The target is a flavin reductase family protein from a Hadesarchaea archaeon. The site combines a helical surface bearing leucines and charged side chains with neighbouring loops and strands, and the binder is a nanobody (VHH).

Target sequence: MKLDVAPERSYRLLYPRQIVLVGCCSPDGKPNALTIAWFMPLSMSPPLVGISVSPKRYSHSLIEQTGDFTVNIPTMDILEKVHLFGSVSGKNVEKFASLGLTAEKARLVKSPIVKECVAHLECRLTESLRTGDHTLFIGEVLAAYADERFFRNGKFDLKIFRGIYQVGGSEYATISEITKEVGKY

Starting nanobody sequence: DVQLVESGGGSVQAGGSLRLSCAASGRTSSIFFAAWFRQAPGKEREFVVAIILSVGDPSYADSVKGRFTISVDNAKDTVYLQMNSLKPEDTAVYYCAARKPSSDLEEHDFYWGLGTQVTVSS

The two are predicted to dock like this:
Amino acid sequence: MKLDVAPERSYRLLYPRQIVLVGCCSPDGKPNALTIAWFMPLSMSPPLVGISVSPKRYSHSLIEQTGDFTVNIPTMDILEKVHLFGSVSGKNVEKFASLGLTAEKARLVKSPIVKECVAHLECRLTESLRTGDHTLFIGEVLAAYADERFFRNGKFDLKIFRGIYQVGGSEYATISEITKEVGKY
Amino acid sequence: DVQLVESGGGSVQAGGSLRLSCAASGRTSSIFFAAWFRQAPGKEREFVVAIILSVGDPSYADSVKGRFTISVDNAKDTVYLQMNSLKPEDTAVYYCAARKPSSDLEEHDFYWGLGTQVTVSS
């Protein structure tokens, strides 16, 4: 028997979701980052990524004003810090120093990358679409790179990569190293 | 809610020491992050030190590294800041801050104390 879920809570059926840190900055260069679960690849050619951000978030205005952002892939060893980046506003507090992660200069965009993350996408904002109570920011990926210890042969090595996945609320999980390759004997 | 009360501020000569306390009361069992900030007259509030209680790995601002030490007494729900080799630049109101886990990734302010004055004279 399947339990009914109210449509306004239906997004919970799409969890667990991987979480990322979105790097951004003010026009005068003050760094910020925001933890989100609502992101996805949108296109391979051109390479596009989407992030869904509430206008209530301080980072929303920064992305609009500055016109770029970064996507940074965290691991379970920094889980508590990553949670705090999603639950503390950067409006009145400089998060990197306060919460113990490091902003580094990106290669091609104004927004910083997060040093402690194992992979980074540098994105130029190309379009914004209001999607109900959130804005879908669409970014073209100008640069993408990953720590070679964790990312090999076009994929993360689950023997050592412990990505962060939100189950719901403040509950998180990671992915097991158990894999199966279809069609290989 | 959580209430934070700082104590231990005062006046001291340059090179001296002070120890600040931040006592937490209320629903404290879920606090997992504590920090000290300071604000000098005419300046923005700045970060001094933070600690994630479950990890116990403090982060210090460069300006205080090696001189200040944060510590926690979980039995008393109290966070301390030992300030050594004080400089006139350390003169500020010192604020304690804390966070509880939220039920979702929603942004909330820190719980803040009322502050305690530290004055370092040359």
């Amino acid at each position: 028997m399947k339990l009914d879920v109210a449509p306004e809570r239906s997004y919970r059926l799409l969890y667990p979701r991987q979480i990322v840190l979105v790097g951004c900055c003010s026009p005068d260069g003050k760094p910020n980052a925001l933890t989100i679960a609502w992101f996805m690849p949108l296109s391979m050619s051109p390479p596009l990524v989407g992030i869904s951000v509430s206008p209530k978030r301080y980072s929303h205005s920064l992305i609009e004003q500055t016109g770029d952002f970064t996507v940074n892939i965290p691991t379970m060893d920094i889980l508590e810090k990553v949670h705090l980046f999603g639950s503390v506003s950067g409006k009145n507090v400089e998060k990197f120093a306060s919460l113990g992660l490091t902003a580094e200069k990106a290669r091609l965009v104004k927004s910083p990358i997060v040093k402690e993350c194992v992979a980074h996408l540098e994105c130029r904002l190309t379009e914004s679409l209001r999607t109900g109570d959130h804005t879908l920011f669409i970014g073209e990926v100008l640069a993408a790179y990953a720590d070679e210890r964790f990312f090999r042969n076009g994929k993360f090595d689950l023997k050592i990569f412990r990505g962060i996945y939100q189950v719901g609320g403040s509950e998180y999980a990671t992915i097991s190293e158990i894999t199966k390759e279809v069609g290989k004997y | 809610d959580v209430q934070l009360v700082e104590s231990g501020g005062g006046s001291v000569q340059a090179g001296g020491s002070l120890r600040l306390s931040c006592a937490a009361s209320g629903r404290t069992s879920s606090i997992f992050f504590a920090a000290w900030f300071r604000q000098a007259p005419g300046k923005e509030r700045e970060f001094v030190v933070a600690i994630i209680l479950s990890v116990g790995d403090p982060s210090y601002a460069d300006s205080v590294k090696g001189r200040f030490t944060i510590s926690v007494d979980n039995a008393k729900d109290t966070v301390y800041l030992q300030m050594n080799s004080l400089k006139p630049e350390d003169t500020a109101v010192y604020y304690c801050a804390a966070r509880k886990p939220s039920s979702d990734l929603e942004e909330h302010d820190f719980y803040w104390g009322l502050g305690t004055q530290v004055t370092v004279s040359s």

Numbering is sequential along each chain and follows no antibody scheme. All structures and changes in binding are computed predictions, with no measurement to confirm them. Each mutant carries substitutions in the running best nanobody, initially the starting design, and is compared with it.

## Mutant 1: Phe32Leu and Val55Ile

With Phe32Leu in CDR1 and Val55Ile in CDR2, the nanobody outperforms the starting design in silico, and both substitutions are kept. Phe32 lies against target Glu80, His83 and Leu84, whereas the smaller leucine retains only Leu84. Position 55 grazes target Glu80 either way. Elsewhere, binder Ser102 gains a backbone hydrogen bond to target His83, and binder Arg99 loses its bond to the target Ser87 backbone. Neither substitution can be credited alone.

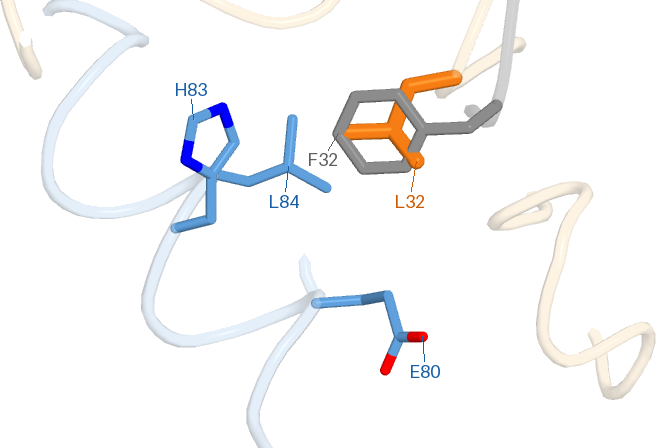
Phe32Leu, with the old side chain gray, the new one orange, and target Glu80, His83 and Leu84 blue. Throughout, dashed lines are the polar contacts of just the one model drawn; the text follows the consensus of the predictions, so the two can differ.

## Mutant 2: Glu107Ser

Glu107Ser, in CDR3, greatly underperforms in silico and is dropped. The glutamate rests against target Arg57, Ser87, Val88 and Ser89 and forms a salt bridge with target Lys95. The mutant cannot be placed reliably, probably because serine supplies neither the reach nor the charge.

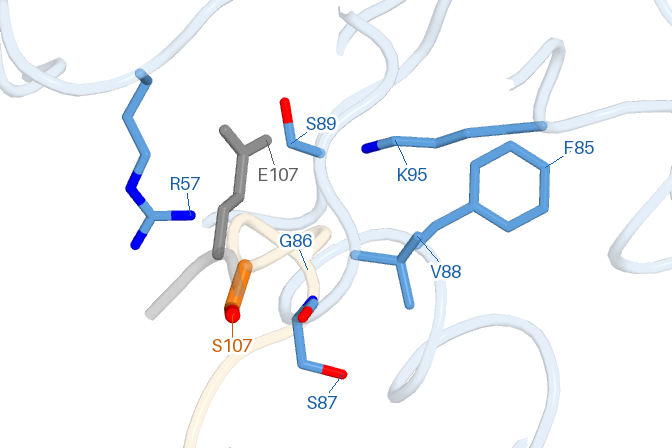
Glu107Ser overlaid on the earlier pose, with target Arg57, Ser87 and Lys95.

## Mutant 3: Glu107Ile

Glu107Ile also underperforms by a wide margin in silico, so glutamate stays. No dependable complex is predicted. Isoleucine offers more packing surface than serine, but it is branched and uncharged, a likely mismatch beside target Arg57 and Lys95.

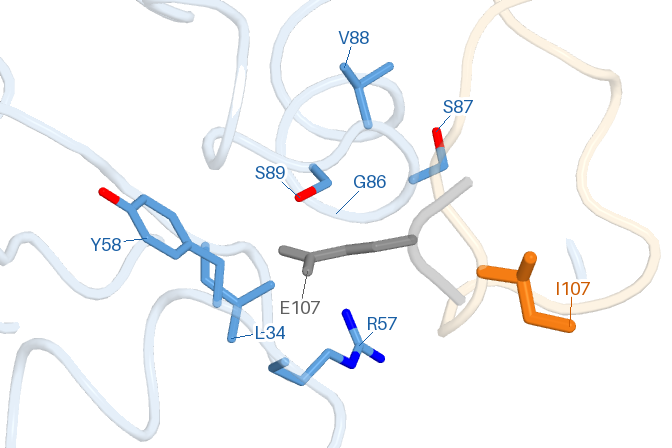
Glu107Ile overlaid on the earlier pose, with target Arg57, Tyr58 and Val88.

## Mutant 4: Leu105Gln and His108Ala

Together, the CDR3 substitutions Leu105Gln and His108Ala severely underperform in silico, and neither is kept. In the running best, Leu105 contacts target Gly86 and Gln166 and bonds through its backbone to Arg57, while His108 pairs backbone to backbone with target Ser87. The mutant's binding mode is uncertain. A polar amide may suit the leucine's place poorly, but the two effects cannot be separated.

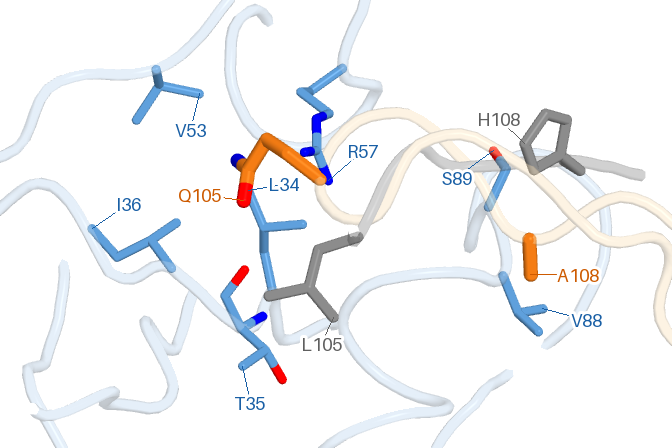
Leu105Gln and His108Ala overlaid on the earlier pose, with target Thr35, Arg57 and Val88.

## Mutant 5: Leu105Phe

Leu105Phe outperforms in silico and becomes the running best. The ring keeps contact with target Gly86 and Gln166 and extends to Ile19, Thr35, Ile36 and Tyr172, suggesting a pocket that leucine only partly fills. The backbone bond to target Arg57 disappears, while binder His108 gains one to target Ser89.

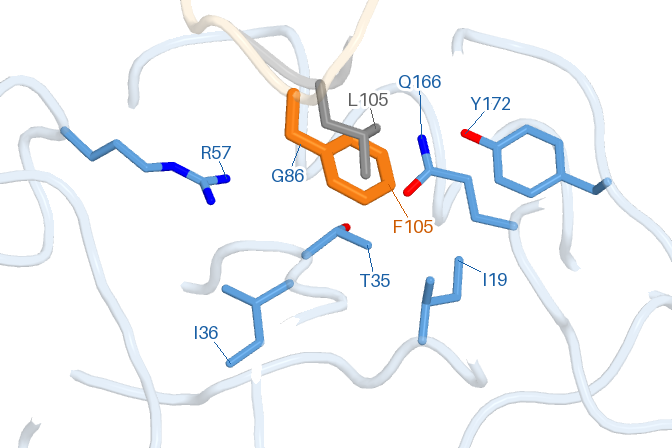
Leu105Phe with target Ile19, Thr35, Gln166 and Tyr172.

## Mutant 6: Asp57Gln

In CDR2, Asp57Gln underperforms heavily in silico and is discarded. Binder Asp57 forms a salt bridge with target Lys81, which neutral glutamine cannot reproduce. The mutant has no trustworthy placement, so this charge pair appears to help position the nanobody.

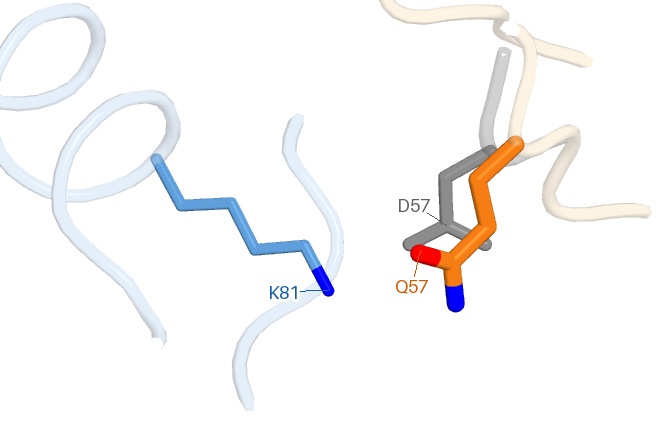
Asp57Gln overlaid on the earlier pose, with target Lys81.

## Mutant 7: Glu107Val

The Glu107Val mutant greatly underperforms in silico and is set aside. Binder Glu107 now bridges both Arg57 and Lys95 of the target. Short, nonpolar valine can pair with neither, which plausibly explains why no reliable complex emerges.

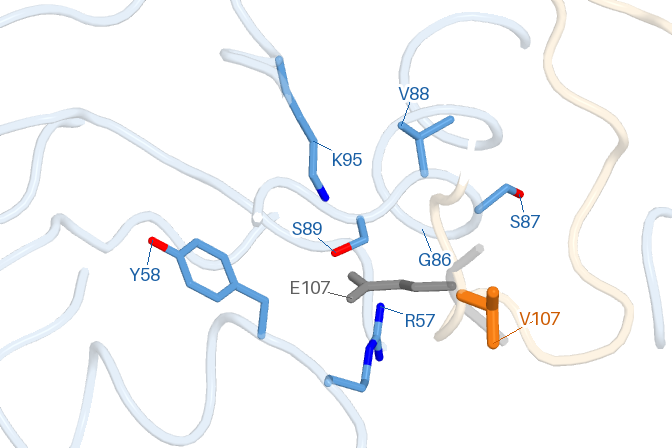
Glu107Val overlaid on the earlier pose, with target Arg57, Val88 and Lys95.

## Mutant 8: Ser54Asn

Ser54Asn, in CDR2, roughly matches the running best in silico and is not adopted. Serine only brushes target Glu80, whereas asparagine lies against it and forms a hydrogen bond. Binder Asp104 gains a backbone bond to target Gly169, but binder His108 loses its bond to target Ser89. These changes may offset one another.

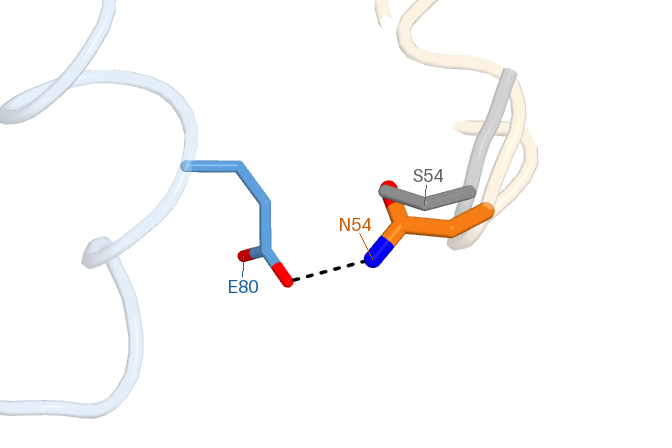
Ser54Asn with target Glu80.

## Mutant 9: Ile52Ser

With Ile52Ser in CDR2, the nanobody underperforms severely in silico, and isoleucine is retained. Ile52 nestles against target Glu80, Lys81 and Leu84, while the mutant cannot be positioned with confidence. Small, polar serine presumably fails to cover the target leucine and the aliphatic stems of its charged neighbours.

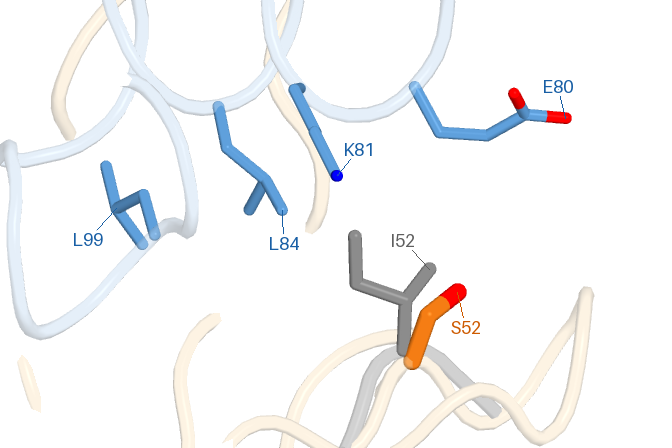
Ile52Ser overlaid on the earlier pose, with target Glu80, Lys81 and Leu84.

## Mutant 10: Ile52Leu

Ile52Leu underperforms in silico, less sharply than serine, and is also dropped. Leucine still meets target Glu80 and Lys81 but loses Leu84. Since leucine and isoleucine are isomers, branching seems to matter here as well as hydrophobicity.

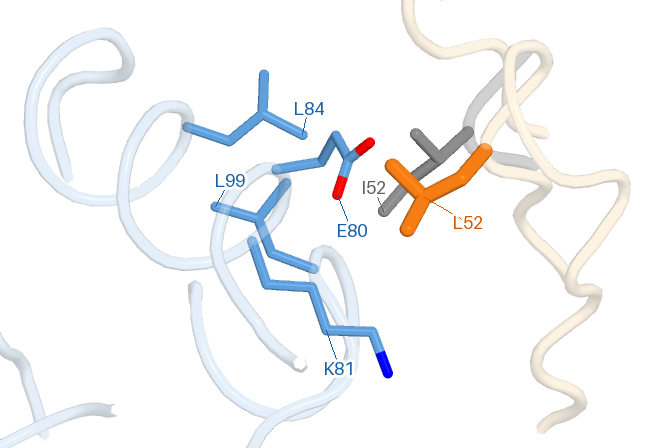
Ile52Leu with target Glu80, Lys81 and Leu84.

## Mutant 11: His108Lys

His108Lys outperforms in silico and is carried forward. Histidine makes backbone bonds with target Ser87 and Ser89, whereas lysine scarcely reaches Ser87, so its own contacts do not explain the result. The benefit may come from CDR3 resettling: binder Arg99, Asp104 and Phe105 gain hydrogen bonds to target Ser87, Gly169 and Arg57, respectively, although some packing on target Val88 and Ser98 is lost.

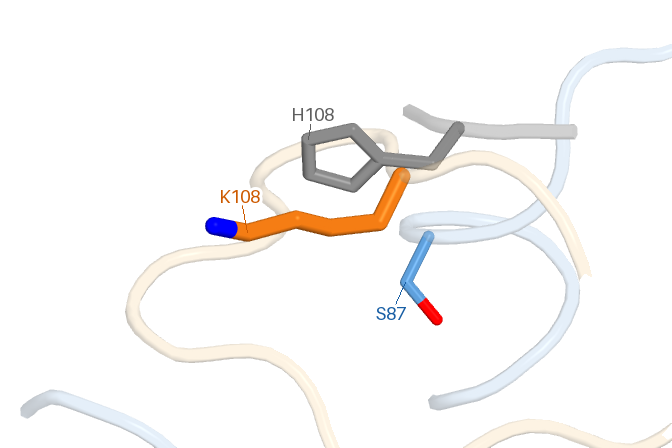
His108Lys with target Ser87.

## Mutant 12: Phe33Tyr

The CDR1 substitution Phe33Tyr outperforms in silico and joins the running best. The ring stays on target Leu84 and Leu99, and tyrosine also contacts target Ser98 and hydrogen-bonds to its backbone. The hydroxyl probably helps by finding a partner without disturbing the hydrophobic packing. Binder Lys108 also picks up a backbone bond with target Ser87.

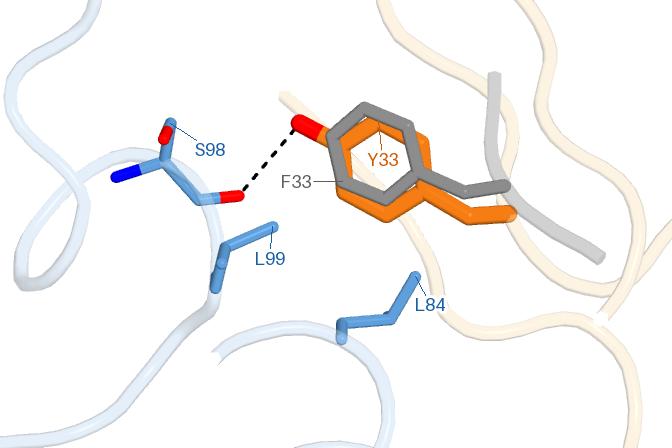
Phe33Tyr with target Leu84, Ser98 and Leu99.

## Mutant 13: Arg99Val

Arg99Val, in CDR3, underperforms in silico and is not kept. Arginine hydrogen-bonds to both the backbone and side chain of target Ser87, while valine merely leans on target Val88. Other contacts shift: binder Leu32 and Ile52 leave target Glu80, and binder Ser102 trades its bond to target His83 for one to Ser87. The new contacts apparently do not replace arginine's long polar reach.

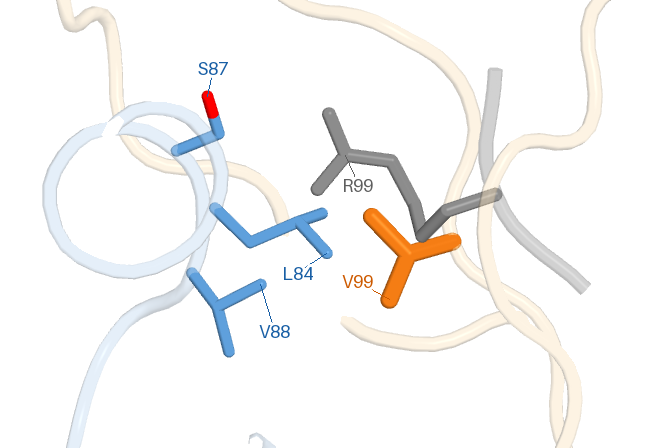
Arg99Val with target Leu84, Ser87 and Val88.

## Mutant 14: Phe105Tyr

In silico, Phe105Tyr underperforms by a large margin, so phenylalanine stays. Phe105 sits among target Ile19, Thr35, Gly86, Gln166 and Tyr172, but tyrosine yields no dependable binding mode. The pocket may lack room or a partner for a hydroxyl at the ring's tip.

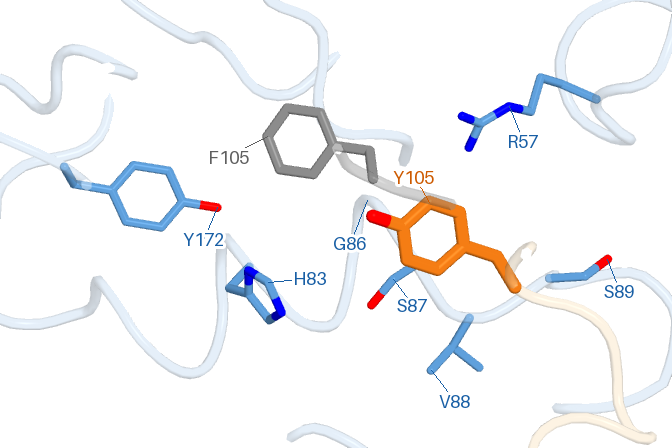
Phe105Tyr overlaid on the earlier pose, with target Arg57, Gly86 and Tyr172.

## Mutant 15: Glu107Tyr

Glu107Tyr underperforms in silico and is dropped. Tyrosine preserves packing against target Arg57, Ser87 and Ser89 and adds Val88, but forfeits the salt bridge with Arg57. That packing may explain why it costs less than serine, isoleucine or valine did, while the remaining deficit points to the missing charge.

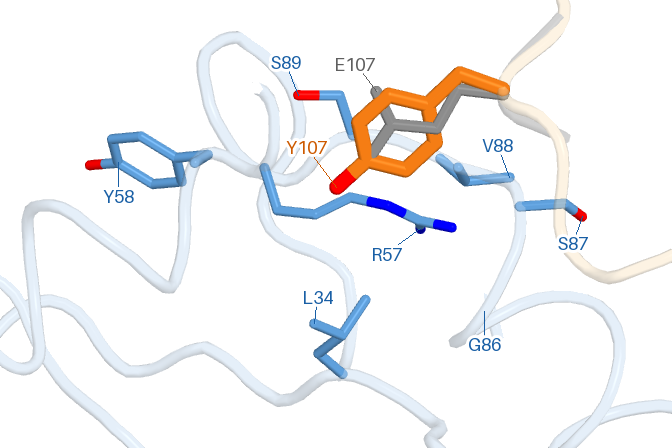
Glu107Tyr with target Arg57, Ser87, Val88 and Ser89.

## Mutant 16: Phe105His

Phe105His greatly underperforms in silico and is discarded. Histidine leaves the pocket and contacts target Tyr11 and Trp38 instead. Binder Asp104 also loses its salt bridge with target Arg12 and its backbone bond with target Gly169. The smaller, more polar ring seems unable to anchor this part of CDR3.

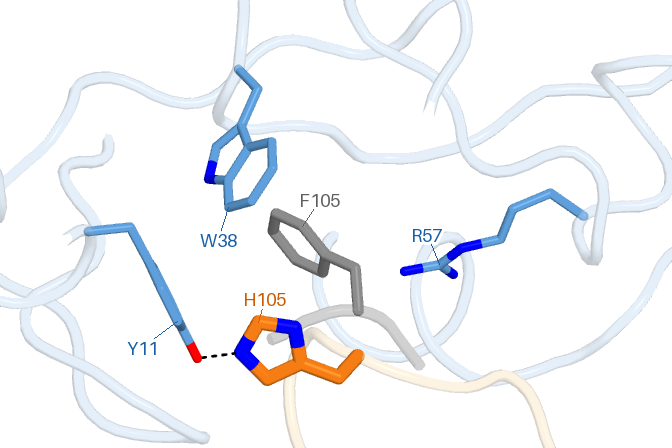
Phe105His, with the old binder overlaid on the new pose beside target Tyr11, Trp38 and Arg57.

## Mutant 17: Phe105Trp

Phe105Trp performs about level with the running best in silico and does not replace it. Tryptophan occupies the same pocket, adds target Ile36 and Ala37, and hydrogen-bonds to target Tyr172, while binder Lys108 loses its backbone bond with target Ser87. A larger ring thus appears to fit, without a predicted net gain.

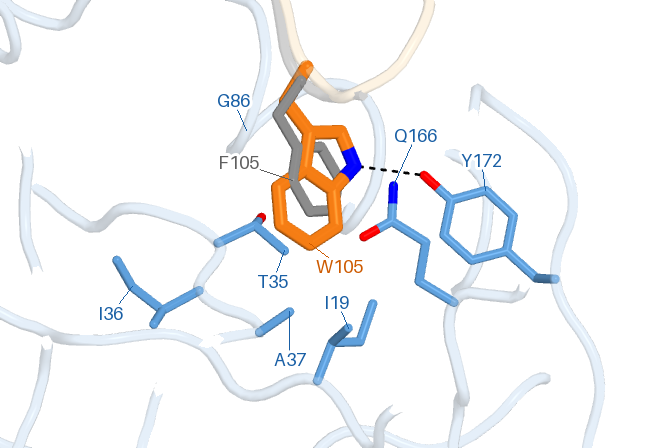
Phe105Trp with target Ile19, Ile36, Ala37 and Tyr172.

## Mutant 18: Ser102Tyr

The CDR3 mutant Ser102Tyr underperforms heavily in silico and is set aside. Serine makes a backbone hydrogen bond to target His83, whereas tyrosine only skims His83 and Ser170. Binder Pro101 gains contact with His83, but binder Asp104 loses its backbone bond to target Gly169, and binder Glu107 leaves target Ser87. The bulky ring probably displaces the loop.

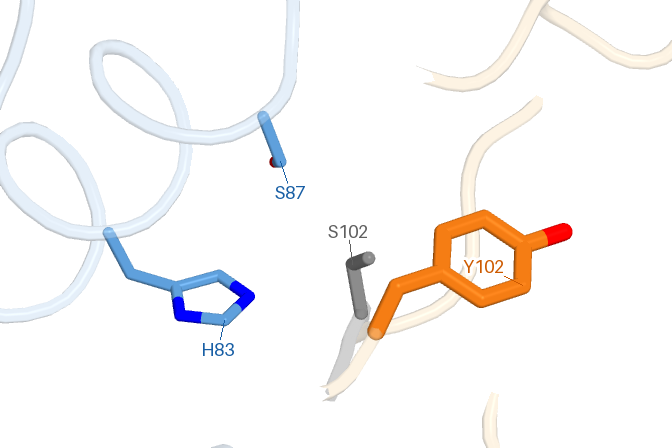
Ser102Tyr with target His83 and Ser87.

## The resulting design

The overall best is mutant 12, which carries Phe32Leu, Phe33Tyr, Val55Ile, Leu105Phe and His108Lys. It greatly outperforms the starting design in silico, and its interface is predicted with confidence.

Final nanobody sequence: DVQLVESGGGSVQAGGSLRLSCAASGRTSSILYAAWFRQAPGKEREFVVAIILSIGDPSYADSVKGRFTISVDNAKDTVYLQMNSLKPEDTAVYYCAARKPSSDFEEKDFYWGLGTQVTVSS

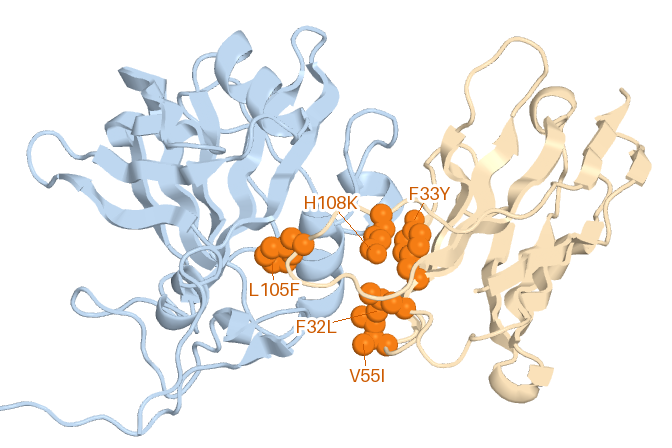
The final complex, with the target pale blue, the binder pale orange and side chains that differ from the start as orange spheres.

The predictions favor a large hydrophobic ring at binder position 105, phenylalanine or equally tryptophan, in the pocket by target Ile19, Thr35 and Tyr172. Over target Leu84 they favor isoleucine at 52 and tyrosine at 33, which also bonds to the target Ser98 backbone. Around these contacts, acidic binder residues meet basic target ones: Asp57 with Lys81, Glu107 with Arg57, and the untested Asp104 with Arg12. Arginine is preferred at 99, where it bonds to target Ser87, along with a small serine at 102. Lysine at 108 appears to help indirectly, and Leu32 and Ile55 are supported only as a pair.

The predictions disfavor removing the binder's negative charge at 57 or 107, placing tyrosine or histidine at 105, shrinking or reshaping Ile52, exchanging Arg99 for a short nonpolar side chain, and adding a bulky ring at 102.